# Shaping a nanobody against FeoA

Our target is the iron transporter FeoA, from Synergistota.

Target sequence: MNLVEMKSGDRAVIKMLPEGEAAQRLEALGLRSGKEIEKISCMPFGGPVTVMLEGRHFAVSHSIAEHIEIEKADSL

Starting nanobody: EVQLVESGGGLVQPGGSLRLSCAASGFTFRYTVDSWVRQAPGKGLEWVAVIDSETGFIDYVDSVKGRFTISRDNAKKSLYLQMNSLRAEDTAVYYCARLDVSTRGGKTTYSFVRGQGTLVTVSS

Modelled complex:
């Protein structure tokens, strides 16, 4: 499943990020595969998704978030 | 409670430039996610740009990349959208939108607000 499909408050582990400059910038800031995140919210109208990682908040563009593969933490 | 007021819209020729401003009033949290969204006549809302106040992350919808620049002035508590090389398809009502995020006592709360909008018309 992808980051957009998570419900607010869900926890998940990032499995894979897409190719591209914006995704590379997020990876450099610490948002990368293997990290556990909590979904905070999604701004409406295709707006960015906000997650929490290690006490920091990240806004992720909707177009990037829909290509971030995650595994929900409560599934295993 | 936060209120957002957009300004700077108007009539501009194709290829021209315009700078939109968004002023925030009321209480604001340290962390915000700021965006510009737009609605063309008879169409749905489209997200345009985002800036994350904590990480400095910025991104745009593909149709405006290289032409629009989102920025934030913390001293003036203002959000901006610099629009260059404007095209007829950029004609829309532009809204600023803000997600204020606060963590208190281990609890995360958030509020979402949007302004009333400012009209941009790109026409000869």
């Amino acid at each position: 499943m992808n980051l957009v499909e998570m419900k607010s408050g869900d926890r998940a582990v990032i499995k894979m990020l897409p190719e591209g400059e914006a995704a590379q910038r997020l990876e450099a800031l610490g948002l990368r595969s293997g990290k556990e995140i909590e979904k905070i919210s999604c701004m409406p109208f295709g707006g960015p998704v906000t997650v929490m990682l290690e006490g920091r908040h990240f806004a992720v563009s909707h177009s990037i978030a829909e290509h971030i593969e995650i595994e929900k933490a409560d599934s295993l | 409670e936060v209120q957002l007021v957009e300004s700077g819209g108007g009539l501009v020729q194709p290829g021209g430039s315009l700078r939109l401003s968004c002023a925030a009033s009321g209480f604001t949290f340290r962390y915000t996610v700021d965006s510009w969204v737009r609605q063309a006549p008879g169409k749905g809302l489209e997200w345009v740009a985002v800036i994350d106040s904590e990480t400095g992350f910025i991104d745009y919808v593909d149709s405006v990349k290289g032409r629009f620049t989102i920025s934030r002035d913390n001293a003036k508590k203002s959000l901006y959208l610099q629009m260059n090389s404007l095209r007829a398809e950029d004609t829309a009502v532009y809204y600023c939108a803000r997600l204020d995020v606060s963590t208190r006592g281990g609890k995360t709360t958030y509020s979402f607000v949007r302004g009333q909008g400012t009209l941009v018309t790109v026409s000869s």

Every structure and binding effect here is computed rather than measured.

## Trial 1: Y110->K

We begin in the binder's CDR3, where Y110 rests against target I40. With Y110->K, predicted binding improves, and this becomes the current lead. Lysine keeps that contact and adds a hydrogen bond to the I40 backbone, while binder Y31 gains one to the backbone of target A59. Lysine probably suits this spot because it offers both a greasy stem and a polar tip.

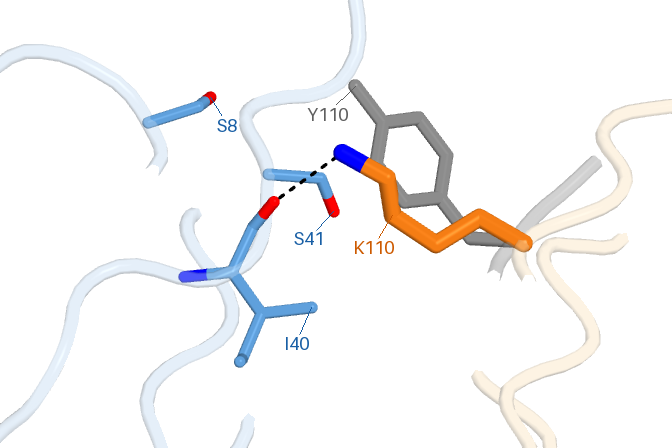
Y110->K beside target I40 and S41, with the old side chain gray, the new one orange and target residues blue. Dashes in these pictures mark polar contacts in a single prediction; the description keeps to bonds found in a majority of the models.

## Trial 2: D52->G + T55->D + I58->L

Now to CDR2. Binder D52 hydrogen-bonds to the backbone of target A59, T55 touches target L29 and F58, and the I58 backbone bonds to target R25. Should we make these three changes, recognition is expected to deteriorate sharply. No reliable bound structure emerges. Glycine cannot supply aspartate's side-chain bond, but we cannot single out one culprit.

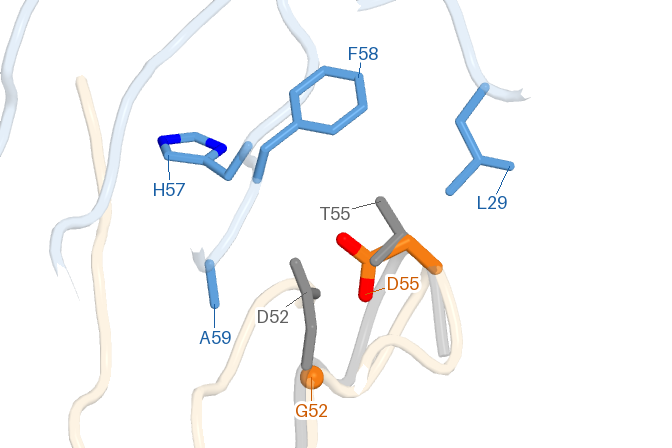
T55->D and D52->G near target L29, F58 and A59.

## Trial 3: S35->F

In CDR1, binder S35 only grazes target M43 and P48. With S35->F, the modelled binder appears to bind far less tightly. It cannot be placed with confidence, so we have no new contacts to read. Perhaps there is no room for a ring.

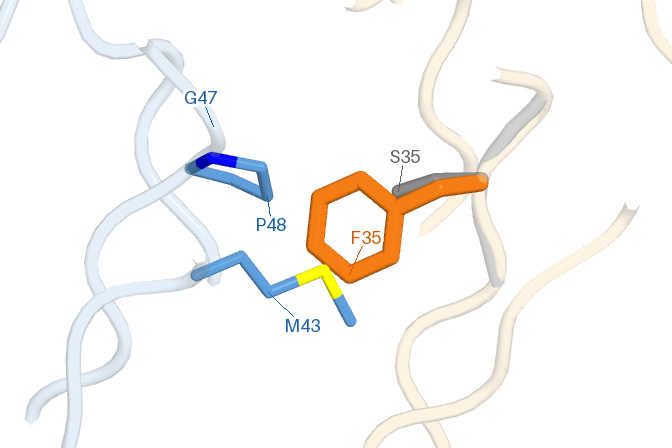
S35->F, laid onto the earlier pose, near target M43, G47 and P48.

## Trial 4: L99->E + V101->I + K110->Y

Binder L99 touches target S41, V101 lies against target I40 and H57, and K110 holds target I40. The computed verdict on these changes: about steady, so we keep the current lead. E99 hydrogen-bonds to target S41 and T50, and I101 meets target T50 and H57, but the restored tyrosine makes no lasting contact. Gains and losses may cancel.

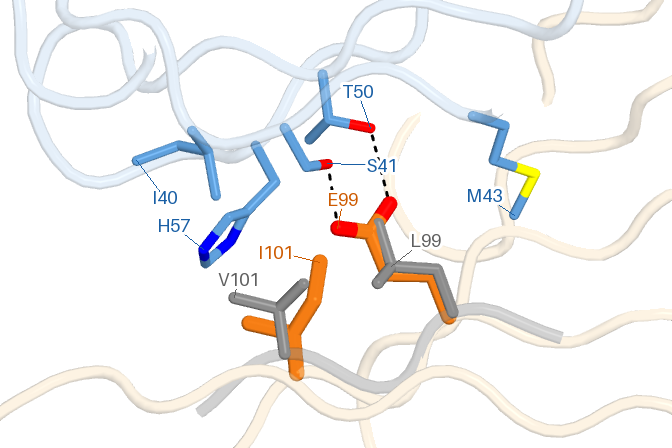
L99->E and V101->I among target I40, S41, T50 and H57.

## Trial 5: T55->F

Binder T55 sits against two hydrophobic residues, target L29 and F58. With T55->F, predicted binding worsens greatly, and no dependable pose is found. Phenylalanine matches those neighbours chemically, so its size is the likelier problem.

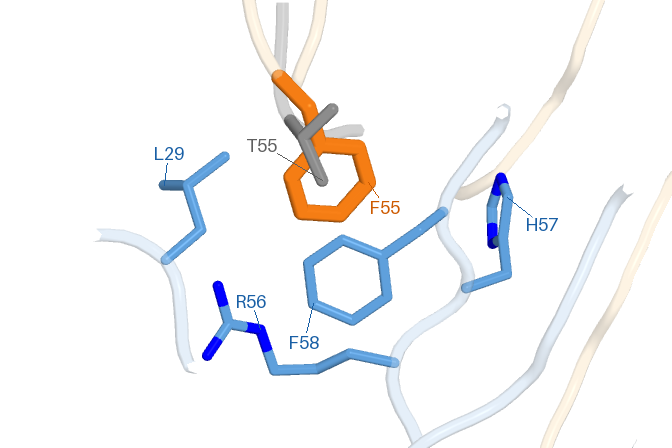
T55->F beside target L29, R56 and F58.

## Trial 6: L99->I + V101->W + F112->Y

Back in the binder's CDR3, L99 meets target S41, V101 meets target I40 and H57, and F112 meets target M43. Change all three, and recognition is predicted to deteriorate badly. The binder's placement becomes uncertain. We might suspect tryptophan, the biggest jump in size, but this trial does not isolate it.

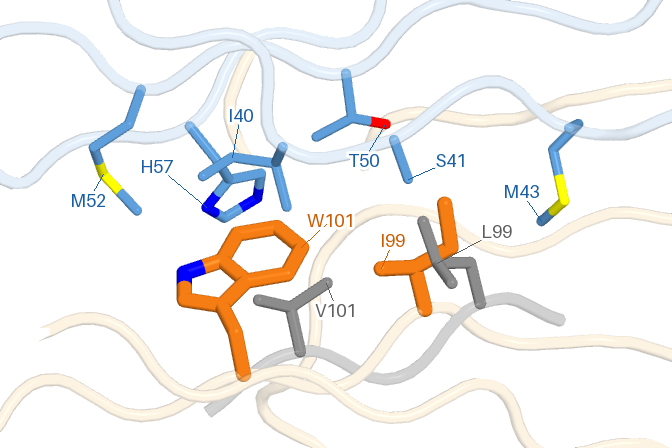
V101->W and L99->I near target I40, S41 and H57.

## Trial 7: T55->Y

We return to binder T55, against target L29 and F58. With T55->Y, the binder is predicted to hold the target much less tightly. There is no trustworthy pose to inspect, though tyrosine plausibly has the same trouble with bulk as phenylalanine.

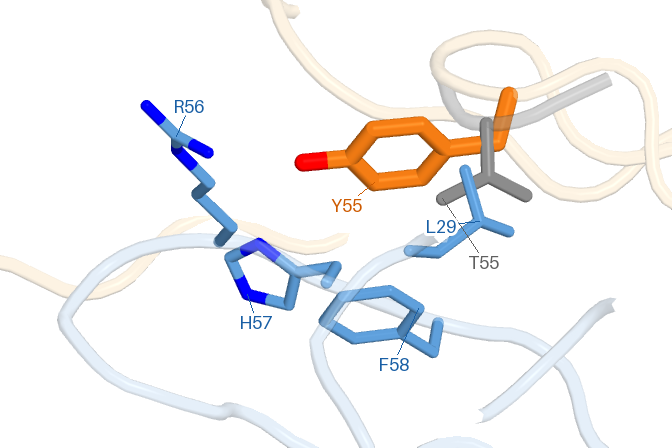
T55->Y beside target L29, R56 and F58.

## Trial 8: T108->H

Binder T108, in CDR3, just brushes target I40. The computed verdict on T108->H: improved, and we carry it forward with K110. Histidine lies against target E38, I40 and M52, and hydrogen-bonds to E38. Elsewhere, binder E54 gains a bond to target H57. The polar ring seems to reach a partly acidic, partly hydrophobic patch that threonine left mostly unused.

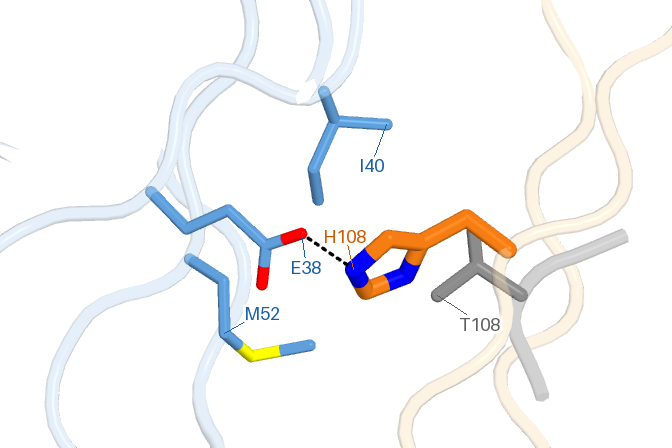
T108->H with target E38, I40 and M52.

## Trial 9: F112->Y

Binder F112 leans on target M43. With F112->Y alone, predicted binding holds, and the current lead stays. Tyrosine keeps the same contact, which suggests that the ring does the work and the hydroxyl adds little.

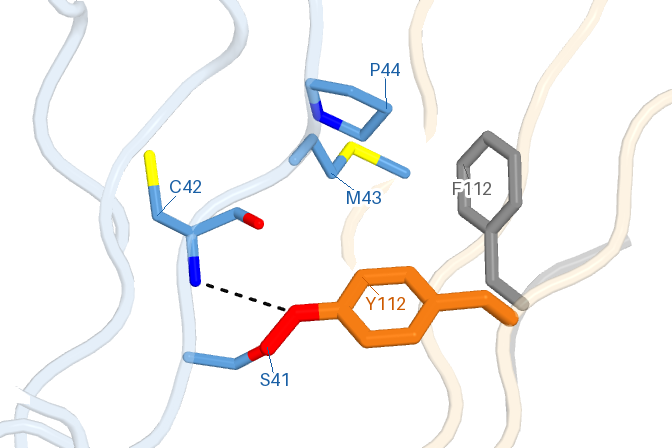
F112->Y beside target M43 and P44.

## Trial 10: S35->K

Here again is binder S35, at the edge of target M43 and P48. Should it become lysine, recognition is expected to deteriorate steeply. K35 does reach target M43, but the pose shifts, and binder Y31 loses its hold on target T50, H57 and A59. Taken with phenylalanine, this suggests that position 35 needs to stay small.

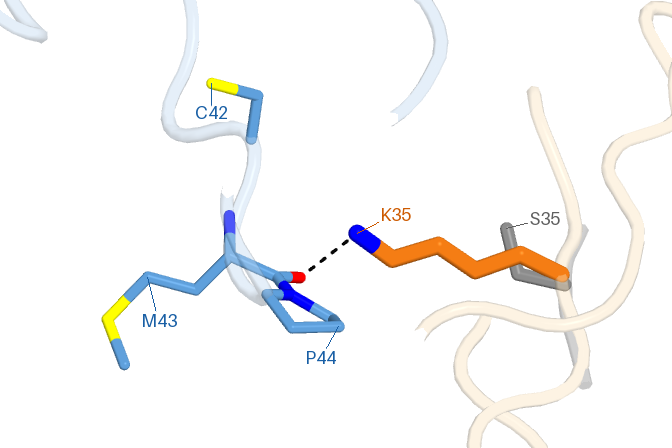
S35->K near target M43 and P44, with the old binder laid onto the new pose.

## Trial 11: T55->F

With H108 now in place, binder T55 still touches target L29 and F58. With T55->F, the modelled binder appears to bind much less tightly. This time we have a pose. The ring keeps both neighbours, but binder E54 loses a bond to target H57, and binder Y31 and V33 lose some packing. Accommodating the ring may disturb the surrounding fit.

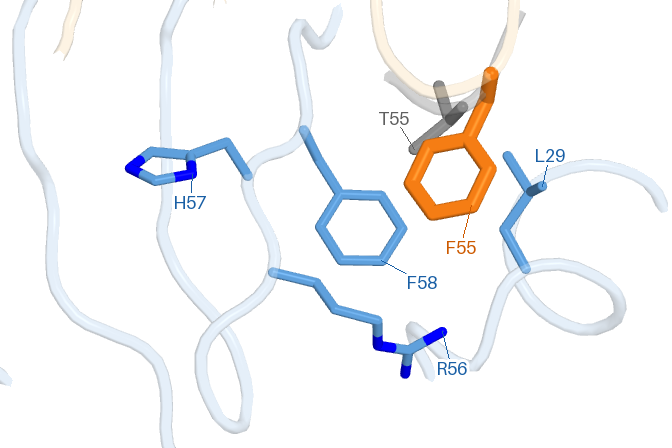
T55->F among target L29, R56, H57 and F58.

## Trial 12: Y31->S + D52->F + H108->A

Binder Y31 and D52 both bond to the backbone of target A59, Y31 also touches target T50 and H57, and H108 engages target E38, I40 and M52. The predicted verdict on replacing them: much worse. No credible complex results. Three hydrogen-bonding side chains are replaced at once, which probably matters, but we cannot divide the cost among them.

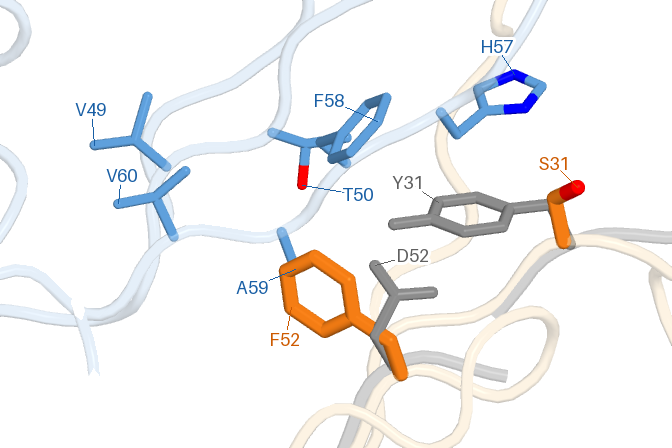
D52->F and Y31->S, laid onto the earlier pose, near target T50, H57 and A59.

## Trial 13: T55->Y

Next, tyrosine replaces binder T55 beside target L29 and F58, now with H108 present. Computed binding worsens markedly. The ring keeps both contacts and adds target R56, yet binder D52 and E54 lose hydrogen bonds to target A59 and H57, respectively. Extra bulk here seems to come at the expense of the loop's polar contacts.

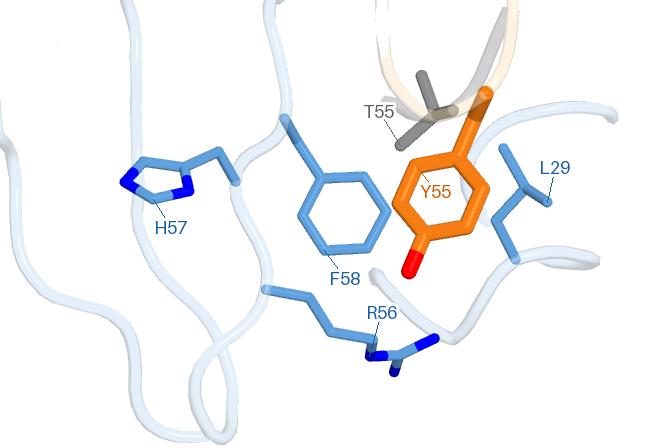
T55->Y among target L29, R56, H57 and F58.

## Trial 14: V101->E

Binder V101 nestles against target I40 and H57. Make it glutamate, and recognition is predicted to deteriorate severely. Without a reliable pose, contacts cannot tell us why, but partly burying a charge beside a hydrophobic residue is often costly.

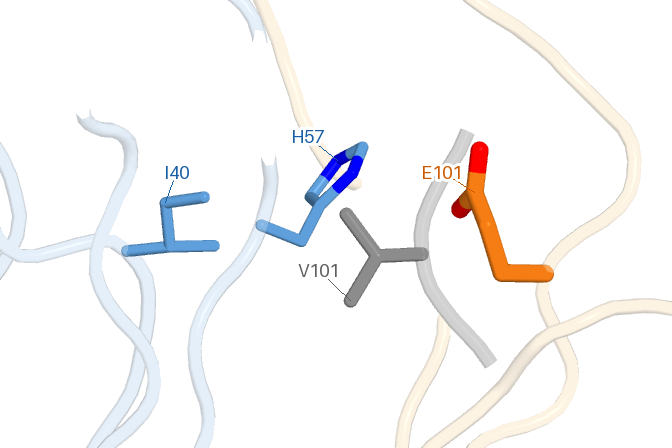
V101->E, laid onto the earlier pose, with target I40 and H57.

## Trial 15: F57->Y

The binder's F57, in CDR2, rests on the helical target residues A22 and L26. With F57->Y, the binder is predicted to bind less tightly. Tyrosine keeps target L26 but leaves A22 for A59, V60 and S61, hydrogen-bonding to S61. Binder E54 also loses a bond to target H57. The new polar contacts apparently do not repay what is given up.

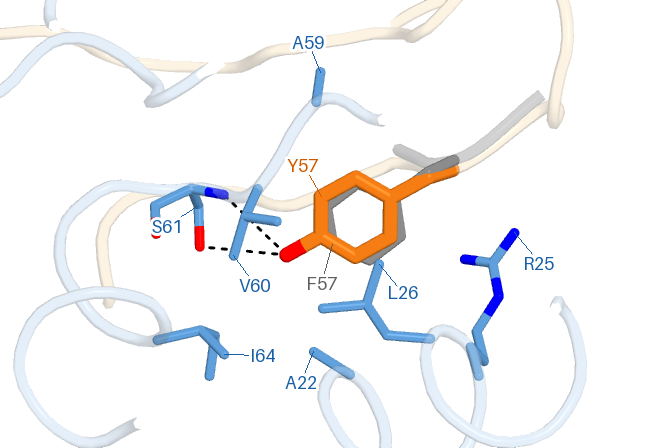
F57->Y near target A22, L26, V60 and S61.

## Trial 16: F57->L

What about leucine in place of binder F57, against target A22 and L26? The computed verdict: far worse. Leucine only skims target A59 and V60, and the backbone of binder I58 loses its bond to target R25. Both substitutions suggest that this helix prefers a large, wholly nonpolar ring.

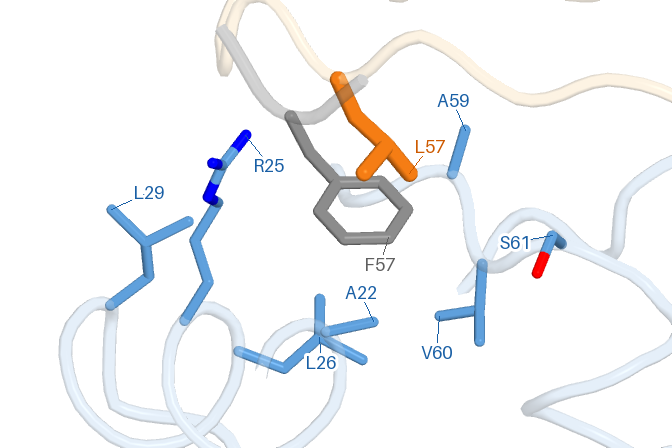
F57->L near target A22, R25, L26, A59 and V60.

## Trial 17: D100->E + V101->I + F112->Y

In CDR3, binder D100 has no persistent target contact, V101 touches target I40 and H57, and F112 touches target M43. With these changes, predicted binding improves, and all three enter the current lead. The old contacts remain, I101 adds target T50, and Y112 adds target P44. E100 still has no regular partner on the target. Fuller packing may explain the gain, but F112->Y alone was neutral, and neither of the other changes is tested by itself.

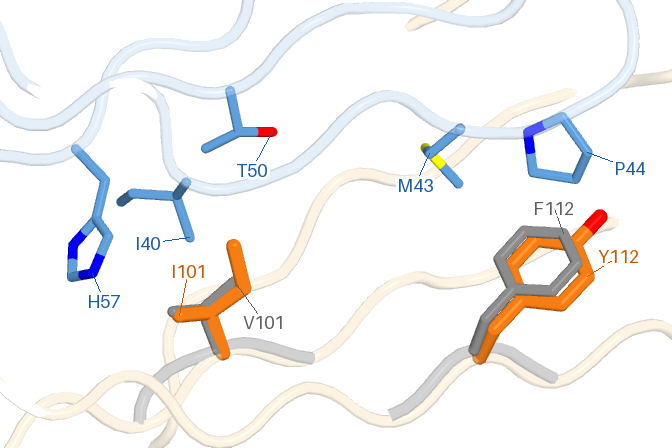
V101->I and F112->Y with target I40, M43, P44, T50 and H57.

## What FeoA wants from a binder

Our best design carries D100->E + V101->I + T108->H + Y110->K + F112->Y, all in CDR3. It is predicted to bind far better than the starting nanobody, with moderate confidence in the modelled interface.

Final sequence: EVQLVESGGGLVQPGGSLRLSCAASGFTFRYTVDSWVRQAPGKGLEWVAVIDSETGFIDYVDSVKGRFTISRDNAKKSLYLQMNSLRAEDTAVYYCARLEISTRGGKHTKSYVRGQGTLVTVSS

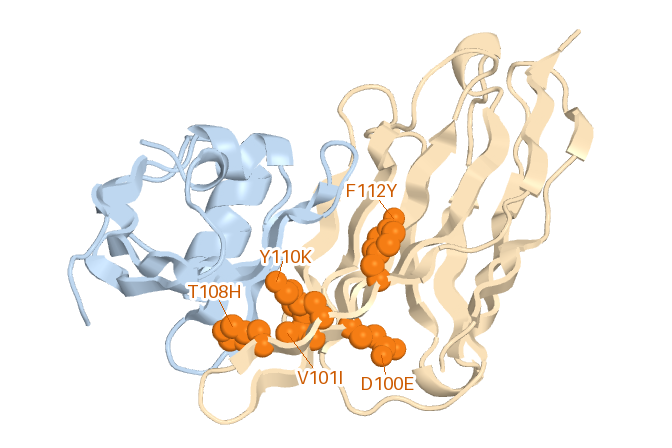
The whole final complex, with the target pale blue, the binder pale orange and side chains that differ from the start as orange spheres.

So what do we take away? The predictions favor hydrogen bonds to the target's exposed strand backbone: binder Y31 and D52 to target A59, E54 to target H57, and K110 to target I40. They also favor histidine at binder 108, reaching target E38.

Around those bonds, they favor well-sized packing: phenylalanine at binder 57 against the helix, valine or isoleucine at 101, and an aromatic ring at 112 on target M43. Binder framework residues L45 and W47 cover the target's stretch from M43 to P48, though no trial changes them.

Finally, the predictions argue against large side chains at binder 35, aromatic rings at 55 and a negative charge at 101. On this target, a new contact tends to help only when the neighbouring hydrogen bonds survive.